Editing a minibinder against a bacterial glutaredoxin

The starting design is an 85-residue minibinder that rests three helices against its target, a bacterial glutaredoxin. All structures and binding outcomes here are computed, not measured.

Target sequence: MDEALSQRIQGLIEGHRVVLFMKGNKMFPQCGFSAQVLGILKEVGVDFEAHNILADPELRQGLKEYSNWPTFPQLYVKGKLVGGCDIVTQLYESGDLVPLLQQDA

Starting design: GDREITKEEALQLLREGYEEEKPWAKLAYEKGPGVMKQFIHELIFDAYLEKYGIPSEKMSKNLEKAFFENLPELIELFEELLAQQ

Here is the predicted structure of the unmutated complex.
């Protein structure tokens, strides 16, 4: 992965406290797994930024390399990958997601 | 227009999607059943997108239906493809 793409990805991930990379956008999720994570974040009411990786194939492949995580959605909190749909759903159902979204560090 | 996706078509979409993403297949499998399932879904969706473009809302629901209804067979095929690699 070239340096410019890596720096762009780092900038997106670090530019907001909560960043979701998903298939589709906030208005029109295009994948059930993306829709599920989107729904959880909306229910929690956290401020987050979403990026549609279907609109950006270079970003999509770069994120897989950057994170060593092969699927979307991907949720980042404070610059760190939390996981995809399964992990985020598990954290939400156990009551651990909200504290993680709100923690400093 | 909108149409149902048969089991046979879902399996074929998986074969095609796998070919495009097979460098990631072992990683998806090793991450666990949940990640593997999501990866299989991505392979089918991506293969559909490549062939037909972005699905309508109804067509997206039909893809989801085909995925969940045929999940055991899709997992079996995925594991067979991975074992041949």
């Amino acid at each position: 992965m070239d340096e410019a793409l890596s720096q762009r990805i780092q900038g997106l991930i670090e530019g907001h406290r909560v960043v979701l990379f998903m298939k589709g956008n906030k208005m029109f999720p295009q994948c059930g797994f993306s829709a599920q994570v989107l729904g959880i974040l909306k229910e929690v009411g956290v401020d987050f930024e979403a990026h549609n990786i279907l609109a950006d194939p270079e970003l999509r492949q770069g994120l897989k390399e950057y994170s060593n995580w092969p699927t979307f959605p991907q949720l980042y909190v404070k610059g760190k990958l939390v996981g995809g749909c399964d992990i985020v759903t598990q954290l939400y159902e156990s009551g651990d997601l909200v504290p993680l979204l709100q923690q400093d560090a | 227009g909108d149409r149902e996706i048969t089991k046979e078509e879902a399996l074929q979409l998986l074969r095609e999607g796998y070919e495009e993403e097979k460098p990631w297949a072992k990683l998806a499998y090793e991450k666990g059943p949940g990640v593997m399932k999501q990866f299989i879904h991505e392979l089918i969706f991506d293969a559909y997108l490549e062939k037909y473009g972005i699905p309508s809302e109804k067509m997206s629901k039909n893809l989801e239906k085909a995925f969940f209804e045929n999940l055991p067979e899709l997992i079996e095929l995925f594991e067979e493809l991975l074992a041949q690699q």

On the binder's first helix, Glu21 pairs with target Lys64, while Trp24, Leu27 and Lys31 lie along the target from Lys64 to Pro70. The second helix runs past target Thr71 and Phe33, offering binder Glu42 and Asp46 to the positive charges of target Lys23 and Arg60. From the third helix, binder Glu64 reaches the backbone of target Gly32. Each trial edits the incumbent, the best design so far.

What happens in trial 1, which changes tryptophan 24 to glutamate and phenylalanine 67 to valine?

Prediction: computed binding goes down sharply. The tryptophan lay against target Lys64, Glu65 and Pro70. Glutamate hydrogen-bonds to target Gln61 but gives up Glu65, and on the third helix valine loses a faint contact with target Phe33. Lost aromatic surface is a plausible cause, though the edits cannot be separated.

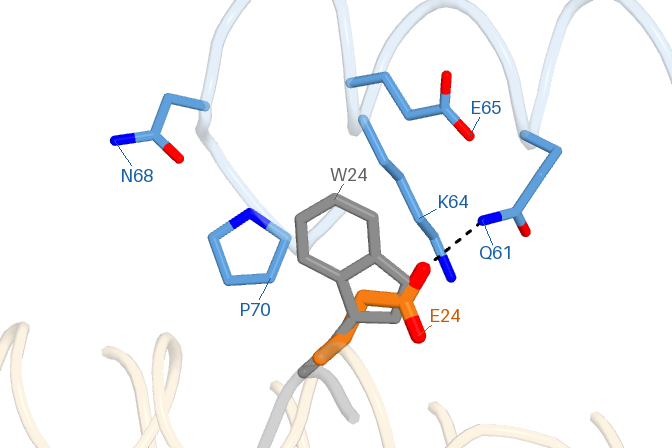
Tryptophan 24 to glutamate, with the old side chain gray, the new one orange, and target residues including Lys64, Glu65 and Pro70 blue. Here and below, any dashes link polar atoms that lie close in one sampled model; some don't hold up in repeat predictions, and the text doesn't count them.

How does glutamate 64 to aspartate fare in trial 2?

Prediction: computed binding goes up, and this design becomes the incumbent. The shorter acid keeps the hydrogen bond to the backbone of target Gly32. Binder Ser60 now bonds to the backbone of target Gln30, and target Lys23 switches its salt bridge from binder Asp46 to Glu42. A shorter link may seat the third helix more snugly.

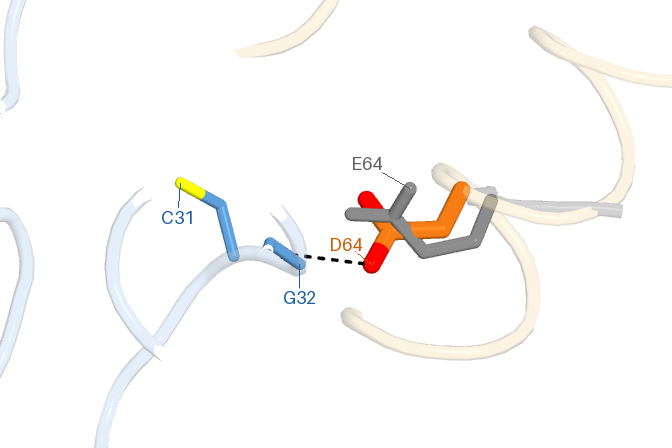
Glutamate 64 to aspartate, beside target Cys31 and Gly32.

What does glutamine 38 to leucine, on the second helix, do in trial 3?

Prediction: the predicted binding is weaker. Glutamine hydrogen-bonded to target Asp86 and the backbone of Cys85. Leucine still meets target Phe33 and Thr71, but its hydrocarbon side chain makes neither bond, suggesting that this site needs polar groups as well as filling.

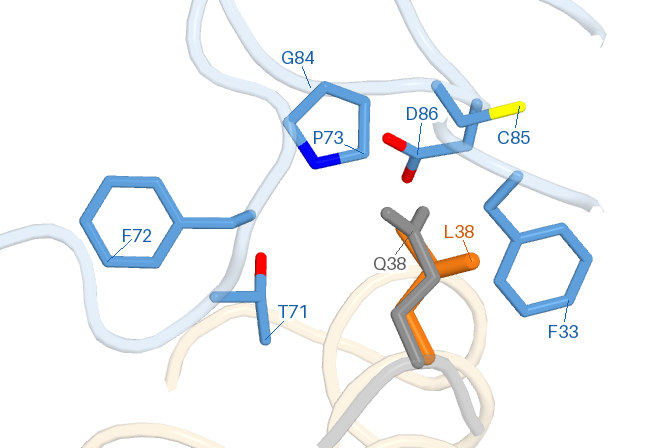
Glutamine 38 to leucine, among target Phe33, Thr71, Cys85 and Asp86.

Trial 4 changes leucine 27 to lysine on the first helix. What follows?

Prediction: computed binding goes down. Leucine touched target Asn68 and Pro70, whereas lysine hydrogen-bonds to Asn68 and leaves the proline. The new bond apparently does not repay the loss of nonpolar contact with that ring.

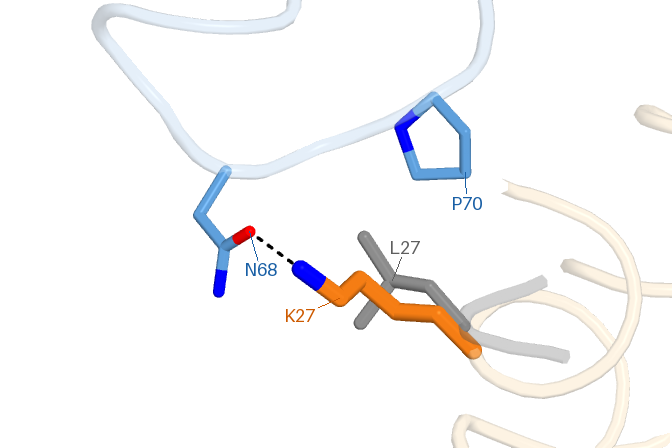
Leucine 27 to lysine, near target Asn68 and Pro70.

What if trial 5 combines tryptophan 24 to asparagine with histidine 41 to leucine?

Prediction: much weaker computed binding. Asparagine holds none of the tryptophan's contacts, and the nearby salt bridge from binder Glu21 to target Lys64 disappears. On the second helix, leucine keeps the histidine's contact with target Phe33 but loses Cys31. Either edit could contribute.

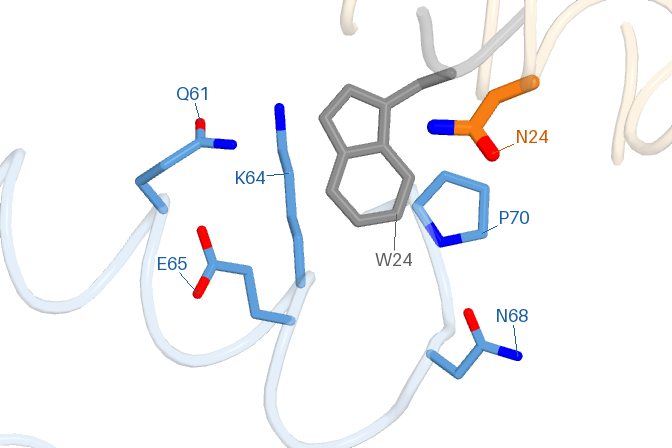
Tryptophan 24 to asparagine, with target Lys64, Glu65 and Pro70.

Where do leucine 49 to methionine and aspartate 64 to asparagine lead in trial 6?

Prediction: computed binding falls. Neither residue at binder position 49 has a lasting target contact, while asparagine loses the bond to target Gly32. A backbone NH would favor a charged acceptor over a neutral amide, which may explain the result, though that edit is not tested alone.

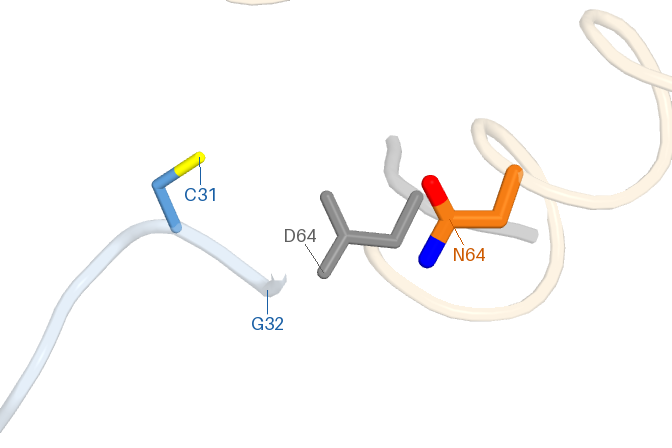
Aspartate 64 to asparagine, beside target Cys31 and Gly32.

In trial 7, what comes of glutamine 38 to serine and phenylalanine 39 to asparagine?

Prediction: computed binding drops steeply. Serine reaches only target Thr71, abandoning Phe33, Cys85 and Asp86. Asparagine merely grazes target Pro70 and Thr71, where the phenylalanine rested. Shrinking both neighbors probably hollows out the middle of the interface.

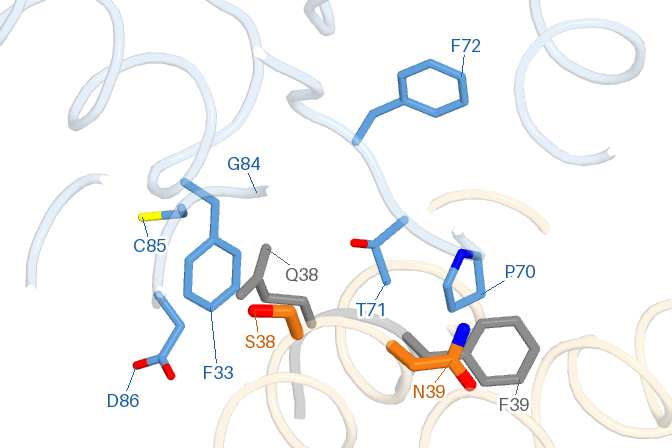
Glutamine 38 to serine and phenylalanine 39 to asparagine, with target Phe33, Pro70, Thr71 and Asp86.

How about glycine 34 to leucine with phenylalanine 39 to tyrosine, both on the second helix, in trial 8?

Prediction: weaker computed binding. Leucine only brushes target Asp86, as glycine did, and tyrosine keeps target Pro70 and Thr71. However, binder Lys31 and Val35 both lose target Pro70, so the added bulk may shift how the helices sit.

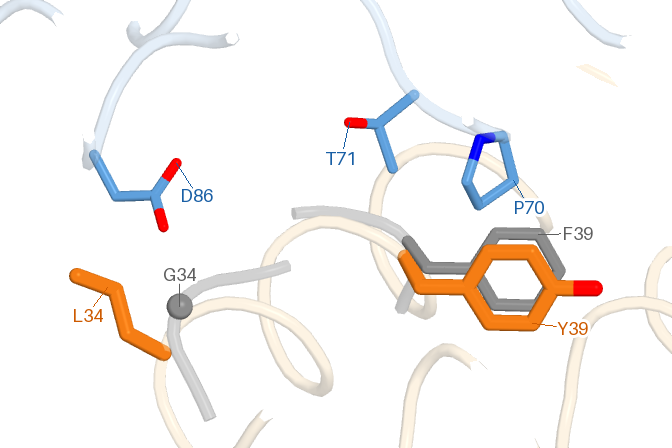
Phenylalanine 39 to tyrosine and glycine 34 to leucine, with target Pro70, Thr71 and Asp86.

Trial 9 pairs aspartate 64 to asparagine with phenylalanine 67 to leucine. What is the effect?

Prediction: the predicted binding is far weaker. These third-helix positions lose their hold on target Gly32 and Phe33, respectively. The drop exceeds that of trial 6, hinting that the aromatic ring at binder position 67 matters, although that trial had its own second edit.

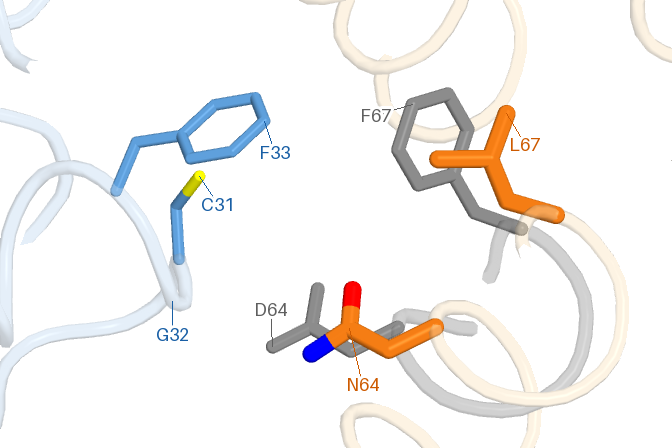
Aspartate 64 to asparagine and phenylalanine 67 to leucine, by target Cys31, Gly32 and Phe33.

What does trial 10 show for histidine 41 to alanine?

Prediction: computed binding goes down. The histidine ring spanned target Cys31 and Phe33, and alanine retains only Phe33. A methyl group seems too small to cover this patch.

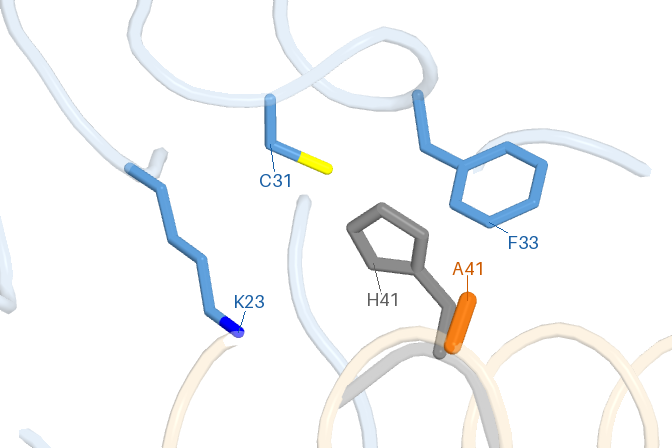
Histidine 41 to alanine, near target Lys23, Cys31 and Phe33.

And phenylalanine 45 to serine, one helical turn along, in trial 11?

Prediction: the predicted binding weakens. The ring lay against target Lys23, Gln30 and Leu54, and the small, polar serine holds none of them. Binder Gln38 also loses target Cys85, but the same happens in trials 6, 9 and 10, so that may reflect a general shift in pose.

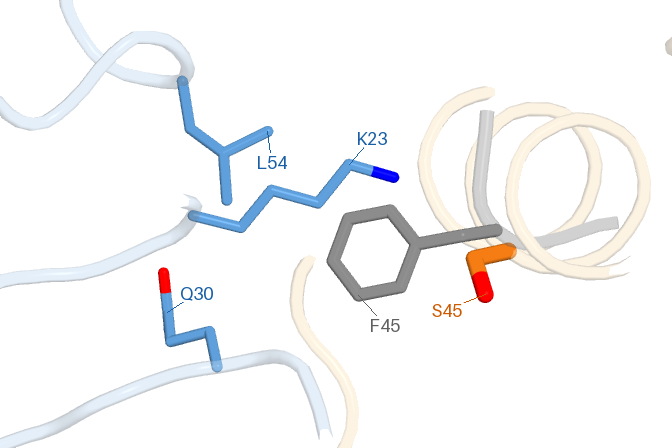
Phenylalanine 45 to serine, with target Lys23, Gln30 and Leu54.

How does the incumbent respond to tryptophan 24 to threonine in trial 12?

Prediction: computed binding goes down a long way. Threonine keeps target Pro70 but loses Lys64 and Glu65. New salt bridges from binder Glu42 and Asp46 to target Lys64 do not compensate. This edit stands alone, so it supports the inference that the broad tryptophan ring is an anchor.

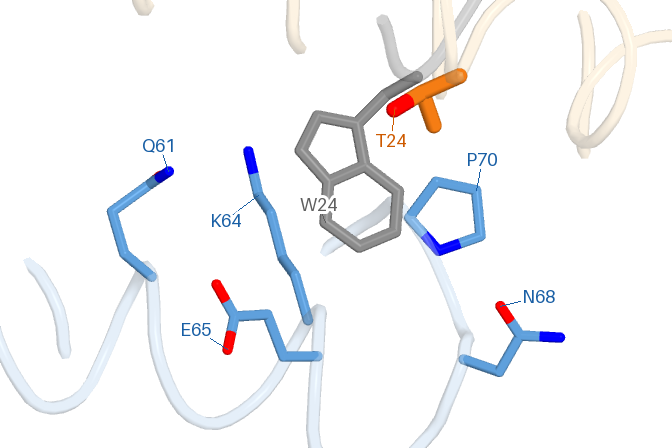
Tryptophan 24 to threonine, with target Lys64, Glu65 and Pro70.

What happens with glutamine 38 to asparagine in trial 13?

Prediction: the predicted binding is stronger, and the edit joins Asp64 in the incumbent. The shorter amide stays against target Phe33 and Thr71, exchanging hydrogen bonds to target Cys85 and Asp86 for bonds to Thr71 and the backbone of Phe72. Unlike leucine or serine, it appears to offer both suitable reach and suitable polarity.

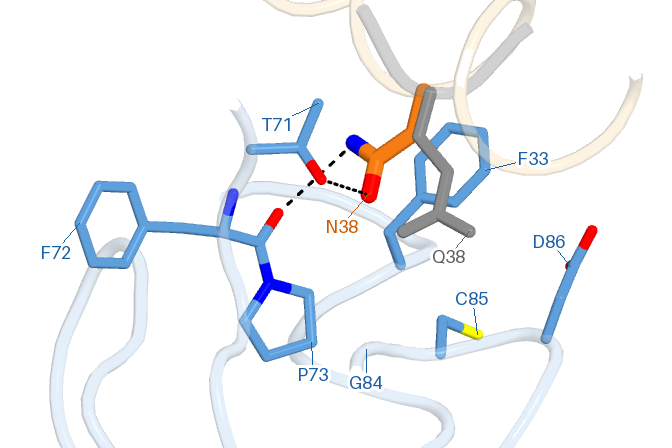
Glutamine 38 to asparagine, among target Phe33, Thr71, Phe72, Cys85 and Asp86.

Trial 14 changes glutamate 21 to proline. Which way does it go?

Prediction: computed binding falls sharply. The salt bridge to target Lys64 is gone, and binder Leu27 and Val35 slip off target Pro70. Proline lacks both the charge and the backbone NH that a helix uses, so it may also distort the first helix.

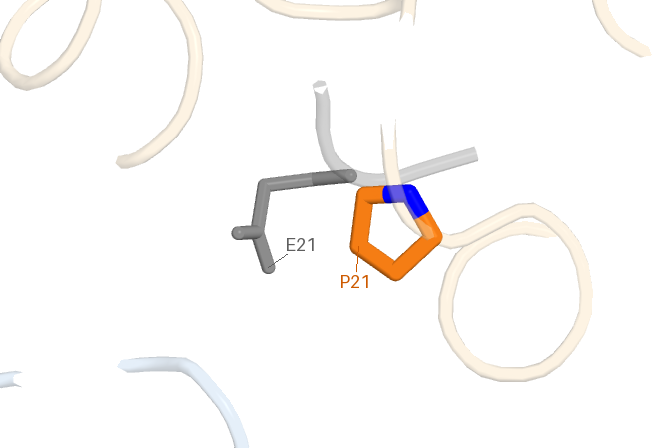
Glutamate 21 to proline, with the old binder laid onto the new pose and no target residue close enough to draw.

What do phenylalanine 45 to isoleucine and leucine 49 to glutamine do in trial 15?

Prediction: the predicted binding is much weaker. Isoleucine loses the ring's contacts, as serine did, while binder position 49 skims target Leu54 before and after. Nonpolar character alone seems insufficient at position 45, though the glutamine may share the blame.

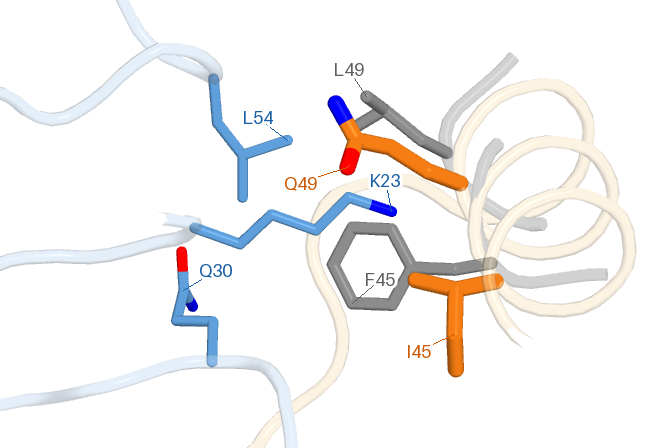
Phenylalanine 45 to isoleucine and leucine 49 to glutamine, with target Lys23, Gln30 and Leu54.

In trial 16, what follows from leucine 27 to serine and glycine 34 to asparagine?

Prediction: a large drop in computed binding. Serine loses target Pro70 and scarcely reaches Asn68. The new asparagine settles against target Asp86, but binder Asn38 loses its bond to the backbone of target Phe72. The cost could arise at either site.

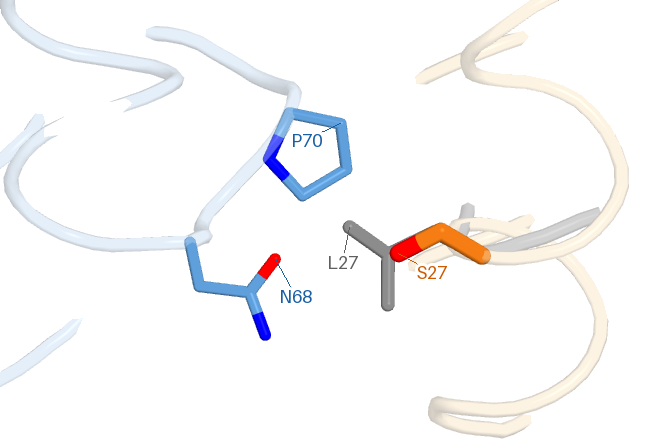
Leucine 27 to serine, near target Asn68 and Pro70.

How does histidine 41 to phenylalanine fare in trial 17?

Prediction: computed binding is about unchanged, and the incumbent keeps histidine. Both rings contact target Cys31 and Phe33. Together with the alanine result, this suggests that a flat ring matters more here than histidine's polar nitrogens.

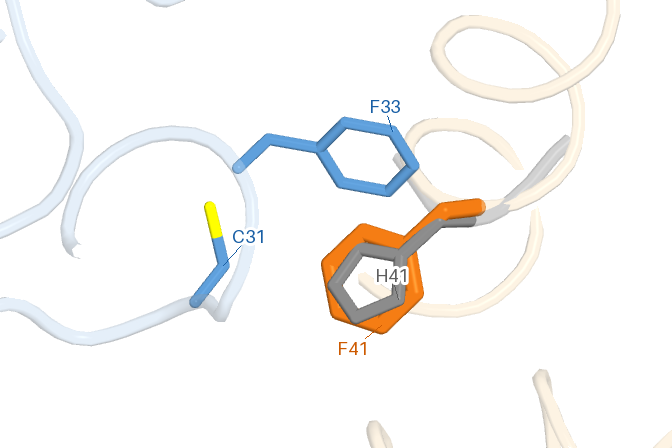
Histidine 41 to phenylalanine, beside target Cys31 and Phe33.

What does asparagine 38 to histidine bring in trial 18?

Prediction: computed binding goes down steeply. Histidine hydrogen-bonds to target Asp86 but leaves Thr71 and Phe72. Binder His41, Asp64 and Phe67 also lose target Cys31, Gly32 and Phe33, respectively, as though the larger, rigid side chain pushes that region away.

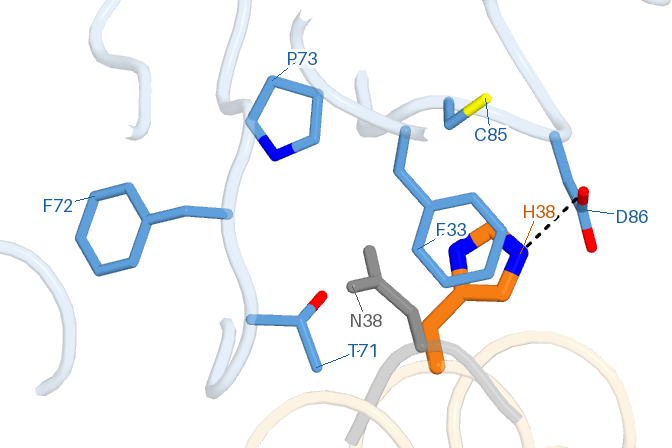
Asparagine 38 to histidine, among target Phe33, Thr71, Phe72 and Asp86.

Trial 19 combines asparagine 38 to aspartate with isoleucine 54 to leucine. What results?

Prediction: computed binding goes up, and both edits enter the incumbent. Aspartate trades the bonds to target Thr71 and Phe72 for bonds to the backbone of Cys85 and Asp86, where helix NH groups may welcome a negative charge. Leucine, in a binder loop, firms up a glancing contact with target Gln30. Binder Lys37 gains a salt bridge to target Asp86, although binder Asp64 loses its bond to target Gly32. Neither edit can be credited alone.

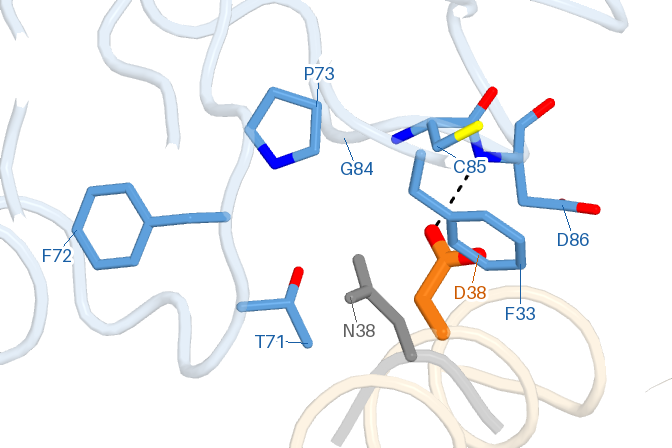
Asparagine 38 to aspartate, among target Phe33, Thr71, Cys85 and Asp86.

The best design overall therefore carries glutamine 38 to aspartate, isoleucine 54 to leucine and glutamate 64 to aspartate. Its predicted binding is far stronger than that of the starting design, and its interface is modelled with confidence.

Final design: GDREITKEEALQLLREGYEEEKPWAKLAYEKGPGVMKDFIHELIFDAYLEKYGLPSEKMSKNLDKAFFENLPELIELFEELLAQQ

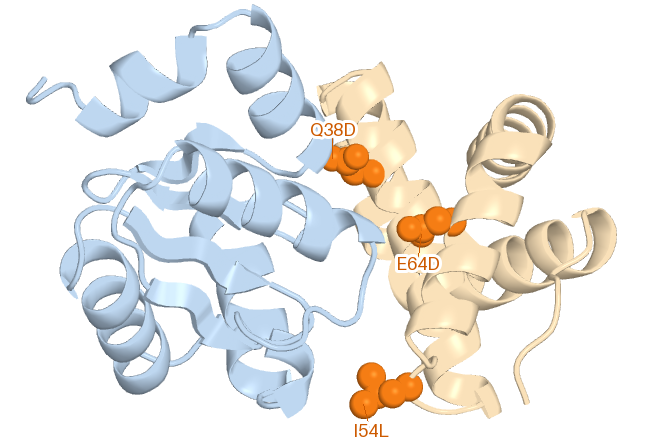
The whole final complex, with the target pale blue, the binder pale orange, and side chains that differ from the start as orange spheres.

What, then, does this target want from a binder? The predictions favor broad rings at several binder positions: Trp24 against target Lys64, Glu65 and Pro70, Phe45 against target Lys23 and Gln30, and histidine or phenylalanine at 41 beside target Phe33. They also favor keeping the nonpolar Leu27 and, on the evidence of paired edits only, Phe39 and Phe67.

Among the binder's polar positions, they favor a short hydrogen-bonding side chain at 38, either asparagine or aspartate (the latter tried only with Leu54), and aspartate at 64. Binder Glu21, Glu42 and Asp46 complement the positive charges of target Lys64, Lys23 and Arg60, though Glu42 and Asp46 are never edited.

The predictions disfavor shrinking the aromatic anchors, placing leucine or histidine at 38, placing lysine at 27, or putting proline at 21. In these models, a new hydrogen bond or salt bridge seldom makes up for lost close contact.